The target was YtoQ, an uncharacterized protein from Bacillus subtilis. Its binding site was a mostly helical surface, where aromatic and aliphatic side chains lay among charged and polar ones.

Target sequence: MEFIVYLAGEIHSNWREEIKEKTKSLKLPITFVGPMENHDRSDNIGEEIMGVQPNAVLKDDKASDINNFRTAVLMNKADFVIALFGEKYKQWNTAMDASYAIAKGKPLIIIRPESLHHPLKELSNKANITVETVNQAIKALSYLFETE

Starting nanobody: EVKLVESGGGLVQPGGSLRLSCAASGRIYRILGMGWYRQTPGKQRDLVAGIFLLGITMYGDSVKGRFTISRDNTKNTVYLQMNSLKPEDTAVYYCAAQIQYGDTYPSREYWGQGTQVTVSS

Backbone model:
Amino acid sequence: MEFIVYLAGEIHSNWREEIKEKTKSLKLPITFVGPMENHDRSDNIGEEIMGVQPNAVLKDDKASDINNFRTAVLMNKADFVIALFGEKYKQWNTAMDASYAIAKGKPLIIIRPESLHHPLKELSNKANITVETVNQAIKALSYLFETE
Amino acid sequence: EVKLVESGGGLVQPGGSLRLSCAASGRIYRILGMGWYRQTPGKQRDLVAGIFLLGITMYGDSVKGRFTISRDNTKNTVYLQMNSLKPEDTAVYYCAAQIQYGDTYPSREYWGQGTQVTVSS
Repeated sequence: MEFIVYLAGEIHSNWREEIKEKTKSLKLPITFVGPMENHDRSDNIGEEIMGVQPNAVLKDDKASDINNFRTAVLMNKADFVIALFGEKYKQWNTAMDASYAIAKGKPLIIIRPESLHHPLKELSNKANITVETVNQAIKALSYLFETE
Repeated sequence: EVKLVESGGGLVQPGGSLRLSCAASGRIYRILGMGWYRQTPGKQRDLVAGIFLLGITMYGDSVKGRFTISRDNTKNTVYLQMNSLKPEDTAVYYCAAQIQYGDTYPSREYWGQGTQVTVSS
């Protein structure tokens, strides 16, 4: 059985590559989806599809529309979500993605450093699992398939 | 088009209180998240407080216990009650919201114009 997992979270580390490599080495039947990580690709996609725009505001709007469509489709298709919180900036976007997953009834694993215990307490209380490391998340994923 | 209209900023003495509000108007299907960031000169915007789907809240460490975010869904308005204000709370406070236009439609991020909060003797 193949599961689709949406990876929400910060983009300043290689945690997505780490989780993909480790699940592959464990041969877990998981396909990961997530945001477009290539900034040039995501920034220019509106003009590539819809043509050159008259100004920078409209260029950003078209790219945003296409990238948000991509996120909506991929997150709705996911069986569950893993949200990794970094120590600084962009916690808002990760919190929004995690809250959306909960509202859509998607099971949620939160990965966050201990320093974010208090700011994320309410969100963690509504998540299925809160862990502090990628390795702990991997152990939870491995256990999910242990009955076979 | 969606607009965010902020109010409630101003000058206050240390230990005082202020209440910010931010009303979202326009074509709104669902607000995924709404809240405030603040910015001091020469620094990046920091998360102050957010309220998300199902009423889930998130606070920055420096304001937890002193600030309370709340929401009136009938008016698409969030409030930030700021108590026990300190000089280090002085900043421009920006309302931000992530809003959907339809159930399966993409969402967009919106920002207010900012409101100045100054805490000084």

Every structure and outcome here was computed, and none was measured. Numbering runs sequentially along each chain and follows no antibody scheme.

At the start, binder F52 in CDR2 lay against target W92, A95, M96 and S99, and framework residues Y37 and L47 also met that tryptophan. Binder T57 hydrogen-bonded to target E122, while CDR3 reached target D61, D65 and N68. Each variant was made from, and compared with, the working design, meaning the best one so far.

The first variant, I99V, shortened a CDR3 residue that had no stable contact with the target. The substitution was predicted to be harmless but brought no gain, and it was not kept. Valine made no stable contact either, so the missing methyl group probably mattered little.

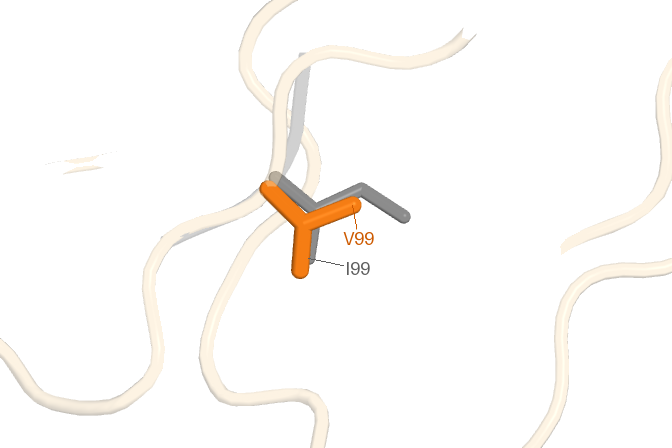
I99V, with the old side chain in gray and the new in orange; target residues, blue in other close-ups, are too distant to be drawn. Throughout, dashed lines are the polar contacts of just the one model drawn; the text follows the consensus of the predictions, so the two can differ.

Q98E/Y101F/P106L altered CDR3, where Q98 touched target M96, P106 touched target N68, and Y101 had no regular partner. Computed binding went up slightly, and this became the working design. E98 stayed against target M96, F101 remained free, and L106 grazed target D65. Binder M58 and Y105 gained contact with target A95 and A72, respectively. Removing the rigid proline may have let the loop settle, although no substitution could be credited alone.

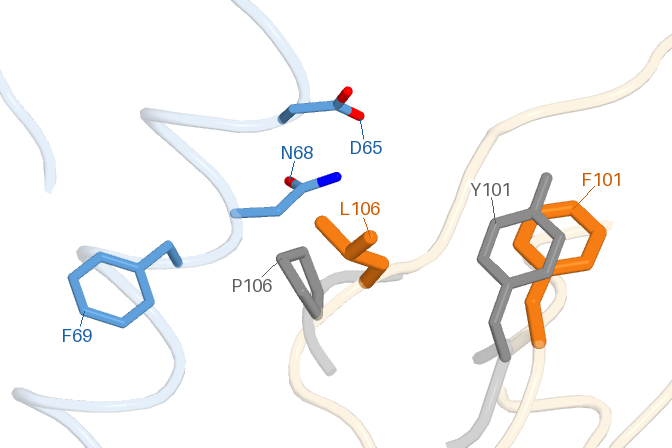
P106L and Y101F with target D65, N68 and F69.

In G35M/L53S/S107L, the original glycine had grazed target W92, the leucine had rested on target Y100 and A103, and the serine's backbone had hydrogen-bonded to target N68. The predicted effect was strongly negative. No reliable binding geometry emerged, so crowding at binder position 35 and lost hydrophobic contact at 53 were only possible explanations.

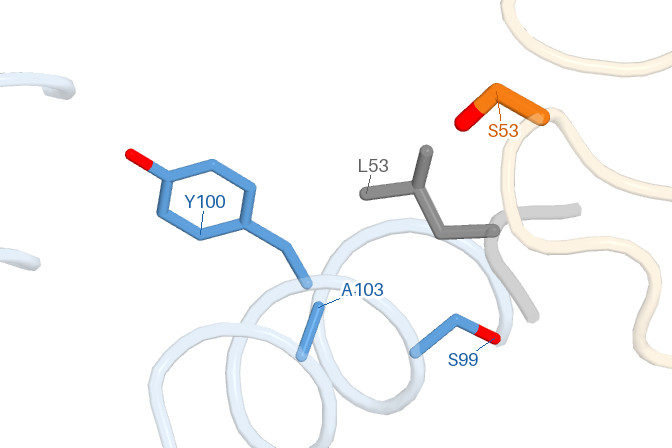
L53S with target S99, Y100 and A103.

R30G/S107N replaced a CDR1 arginine that had no lasting contact, along with the serine whose backbone bonded to target N68. The pair was predicted to boost binding and was carried forward. N107 preserved that bond, binder L53 reached target S99, and binder Y105 gained packing and a hydrogen bond to the backbone of target D97. Because the new contacts arose elsewhere, either substitution may have acted by repositioning the loops.

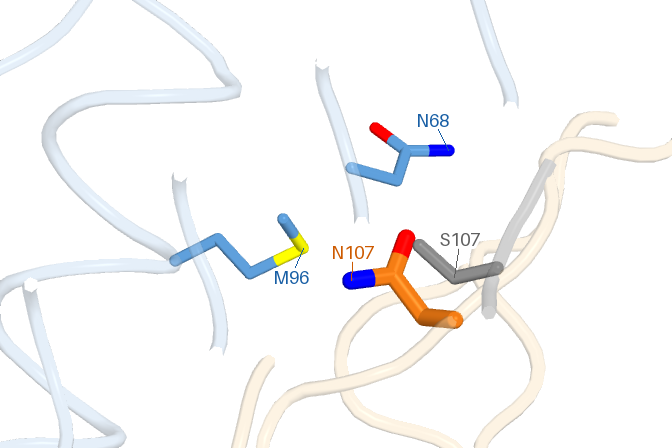
S107N with target N68 and M96.

D103W/R108K changed CDR3 residues that formed salt bridges with target K104 and D65, respectively. Computed binding fell sharply. The nanobody shifted, with W103 meeting target S64 and N68 and K108 pairing with target D60, while binder Y105 lost its contact with target T71 and its bond to the D97 backbone. The original charge pairs may have held the loop in register.

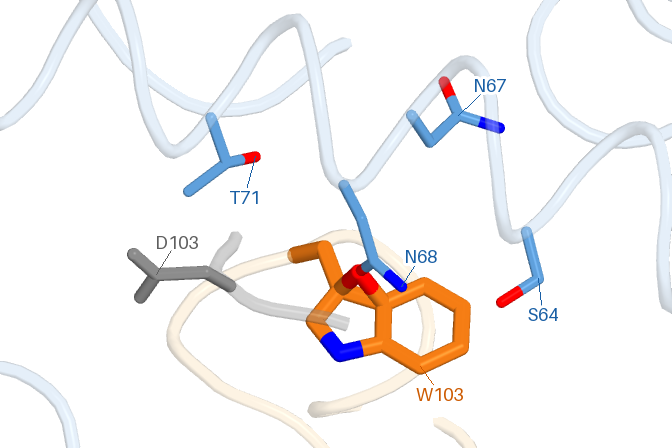
D103W with target S64, N67, N68 and T71, the old binder overlaid on the new pose.

Next came M58T/Y105K. Binder M58 lay against target Q91 and A95, while Y105 nestled among target T71, M75, M96, D97 and Y100, hydrogen-bonding to D97 and, through its own backbone, to Y100. The variant was predicted to be very harmful and could not be placed on the target with confidence. A flexible, charged lysine seemed a poor replacement for the ring, though the shorter threonine could have contributed.

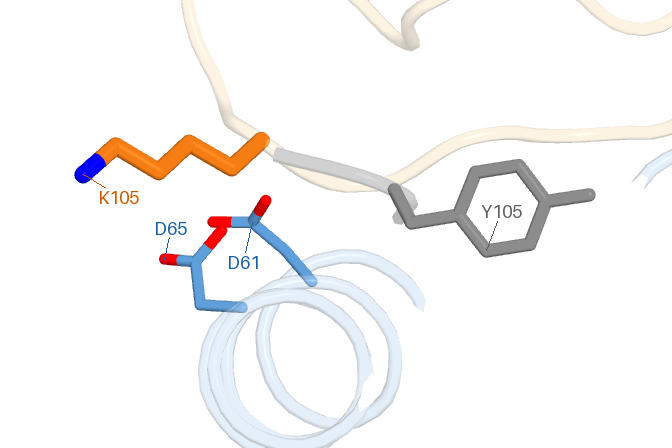
Y105K with target D61 and D65, the old binder overlaid on the new pose.

F101Y/T104S/L106S added or retained a hydroxyl at each position. Beforehand, F101 had no stable partner, T104 brushed target Y100, and L106 rested on target N68. Computed binding went down steeply, leaving no trustworthy arrangement to inspect. Serines on both sides of binder Y105 may have loosened the loop, but no contacts were available to support this.

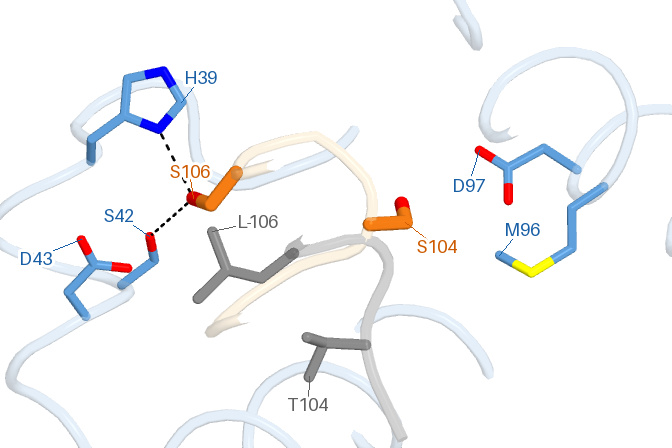
L106S and T104S with target H39, S42, D43, M96 and D97, the old binder overlaid on the new pose.

L32W/E98Y/Y105V changed binder residues that all touched target M96. L32 also met target Y100, E98 met target W92, and Y105 bonded to target D97. The combination was predicted to diminish binding greatly, and its placement was uncertain. Adding bulky rings while removing another plausibly spoiled the fit around the methionine.

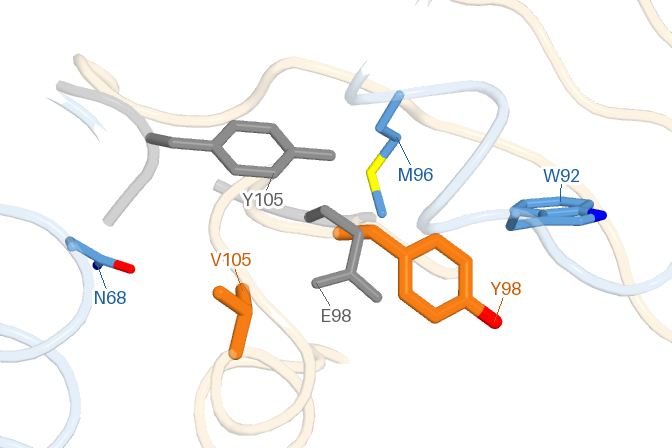
Y105V and E98Y with target N68, W92 and M96, the old binder overlaid on the new pose.

M58L exchanged the CDR2 methionine beside target Q91 and A95 for a branched side chain. It was predicted to be helpful and entered the working design. Leucine retained only the Q91 contact, binder E98 gained a hydrogen bond to target W92, and binder T57 lost its backbone bond to target E122. The less flexible leucine may have fitted better, though the contacts did not clearly explain the gain.

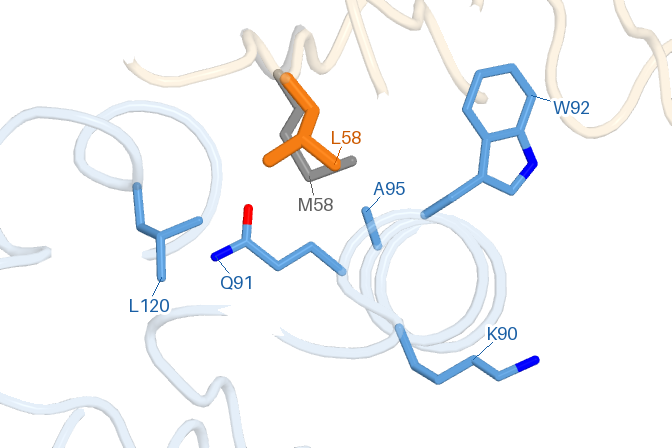
M58L with target K90, Q91, W92, A95 and L120.

Before L58M/L106A/N107S, binder L58 touched target Q91, L106 covered target N68 and A72, and the N107 backbone bonded to N68. The predicted effect was large and negative. M58 spread over target F85, Q91, A95 and L120, and S107 kept the backbone bond, but A106 scarcely reached its partners. Binder E98 also lost target W92, and Y105 lost target A72. A looser CDR3 may have outweighed the broader methionine contact.

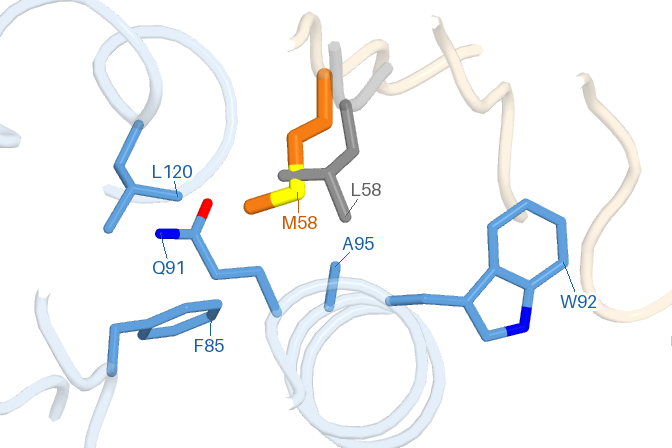
L58M with target F85, Q91, W92, A95 and L120.

L32E/F52L/L54Q altered the hydrophobic face of CDR1 and CDR2. L32 had met target M96 and Y100, F52 target W92, A95 and M96, and L54 target I102, A103 and K126. This was predicted to be severely harmful, and no dependable complex resulted. Burying polar groups is costly, which, together with the lost ring, offered a likely reason.

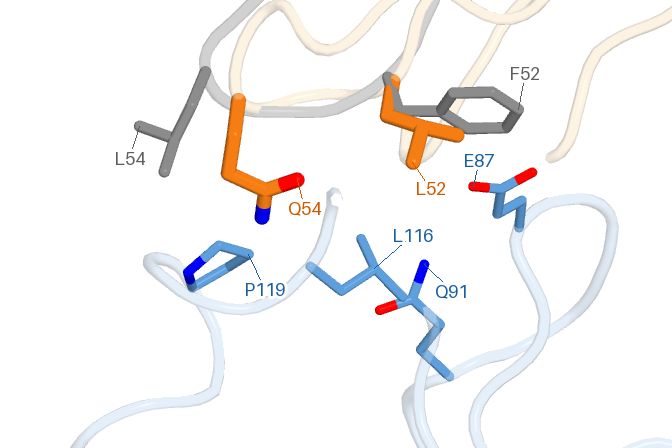
F52L and L54Q with target E87, Q91, L116 and P119, the old binder overlaid on the new pose.

Y105V was then made alone, at the tyrosine that lay among target T71, A72, M75, M96, D97 and Y100. Computed binding dropped far below that of the working design. Valine touched only target F69, the tyrosine's hydrogen bonds vanished, and binder L32 and E98 lost target Y100 and W92, respectively. Valine apparently lacked the reach and hydroxyl needed to anchor CDR3 there.

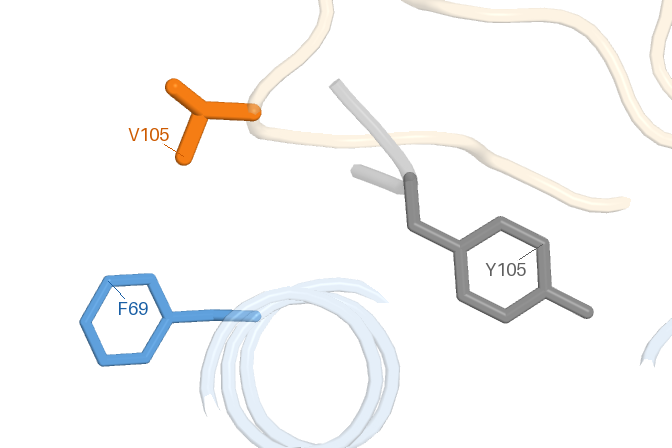
Y105V with target F69, the old binder overlaid on the new pose.

L58M/E98Q/T104S involved the leucine on target Q91, the glutamate on target W92 and M96, and the threonine skimming target Y100. The predicted effect was neutral, and the working design stood. M58 added target A95 and L120, S104 still skimmed Y100, and Q98 kept both the packing and the hydrogen bond to W92. A negative charge at binder position 98 therefore seemed unnecessary.

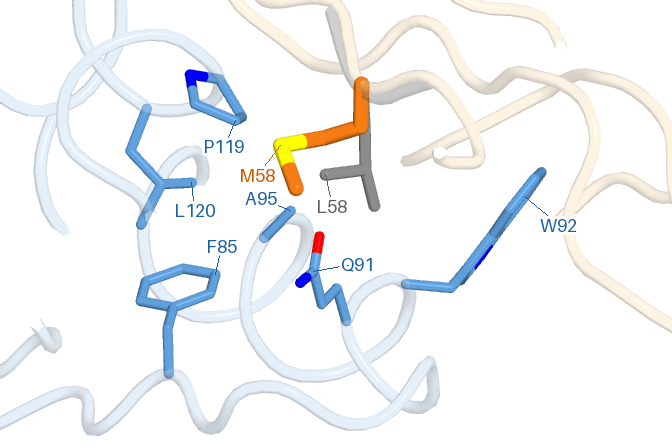
L58M with target F85, Q91, W92, A95, P119 and L120.

E98Q/L106G paired the same substitution beside target W92 and M96 with removal of the side chain covering target N68 and A72. Computed binding was essentially unchanged, and the variant was set aside. Q98 preserved the glutamate's contacts, while G106 only brushed A72. The leucine thus looked dispensable here, casting suspicion on N107S in the earlier L58M/L106A/N107S without isolating it.

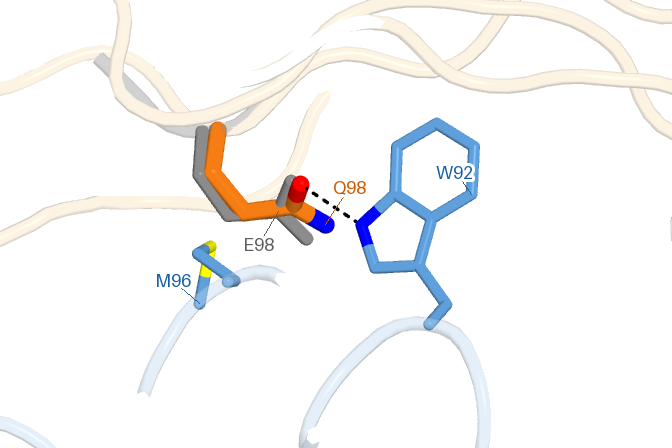
E98Q with target W92 and M96.

E98V put a nonpolar residue where glutamate had touched target M96 and hydrogen-bonded to target W92. It was predicted to be harmless, with no advantage to carry forward. Valine lay against both residues without the hydrogen bond, suggesting that packing was enough at this position.

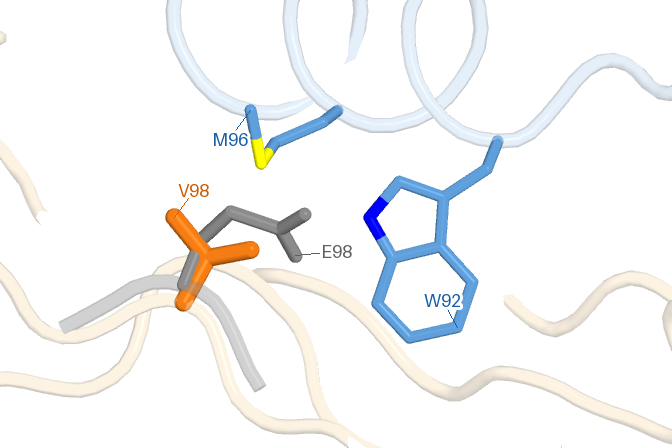
E98V with target W92 and M96.

L32M/Y105M replaced the leucine on target M96 and Y100 and the tyrosine bonded to target D97 and Y100. The pair was predicted to diminish binding substantially. M32 made only glancing contact, M105 lay on target A72 and V73, and binder D103 lost its salt bridge to target K104. Hydrophobic length alone seemed unable to stand in for tyrosine, although L32M may have shared responsibility.

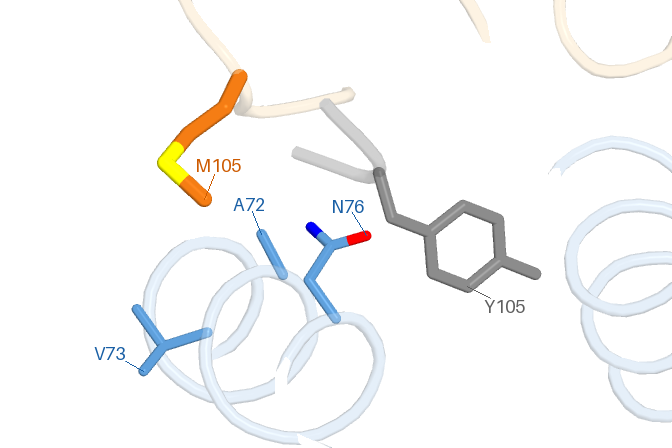
Y105M with target A72, V73 and N76, the old binder overlaid on the new pose.

G35E/T104Y/Y105M changed that tyrosine again, along with residues lightly touching target W92 and Y100, respectively. Computed binding went down heavily, and the model settled on no credible placement. Loss of the tyrosine could have sufficed, and a glutamate crowded against the tryptophan may have added to the cost.

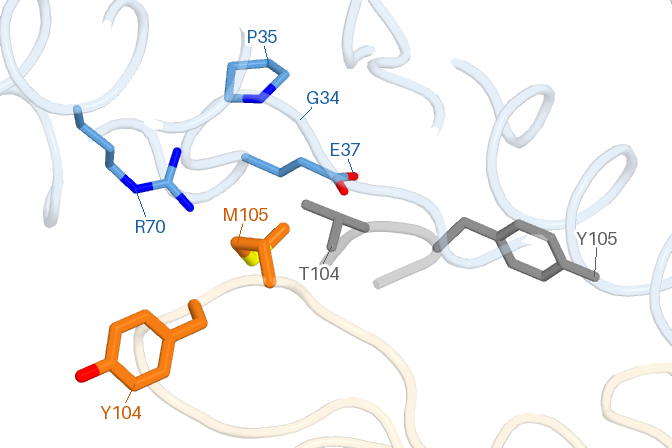
Y105M and T104Y with target G34, P35, E37 and R70, the old binder overlaid on the new pose.

G50F/A96V enlarged small binder residues that just reached target W92. The predicted effect was strongly negative, with no reliable bound structure. Their small size had probably left room for the tryptophan.

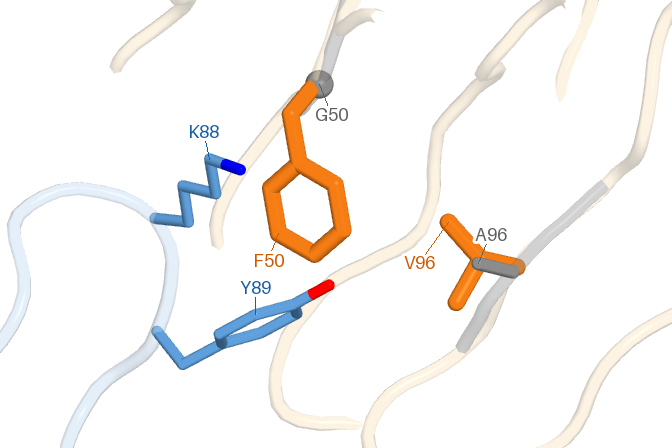
G50F and A96V with target K88 and Y89, the old binder overlaid on the new pose.

The best design overall was the one reached with M58L, carrying R30G/M58L/Q98E/Y101F/P106L/S107N. Its predicted binding was far better than that of the starting nanobody, and its interface was modelled with confidence.

Final sequence: EVKLVESGGGLVQPGGSLRLSCAASGRIYGILGMGWYRQTPGKQRDLVAGIFLLGITLYGDSVKGRFTISRDNTKNTVYLQMNSLKPEDTAVYYCAAEIQFGDTYLNREYWGQGTQVTVSS

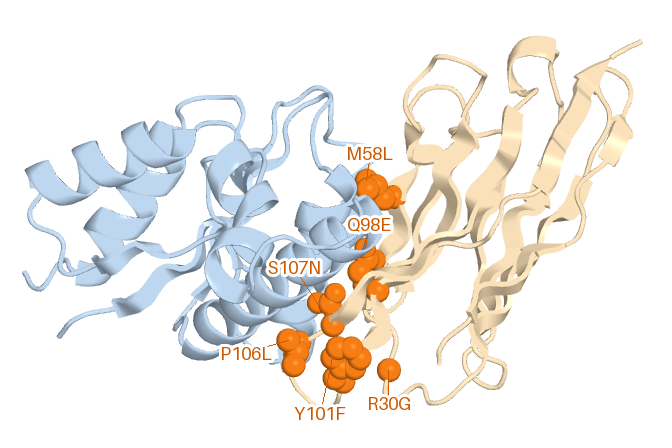
The final complex, with the target in pale blue, the binder in pale orange and side chains that differ from the start as orange spheres.

The predictions favored a hydrophobic binder face over the target surface from W92 to A103, built from L32, Y37, L47, F52, L53, L54 and I56. The clearest single requirement was tyrosine at binder position 105, combining ring packing with hydrogen bonding to target D97. Leucine was preferred to methionine at 58 when compared alone. Position 98 accepted glutamate, glutamine or valine, and 106 tolerated glycine in one pairing, while G30 and N107 were favored together. Polar contacts completed the interface, linking binder T57, D103 and R108 to target E122, K104 and D65, respectively.

Above all, the predictions disfavored replacing binder Y105. On the evidence of combined substitutions, they also argued against making the hydrophobic face polar, disturbing the salt bridges, or enlarging binder G35, G50 and A96 around target W92.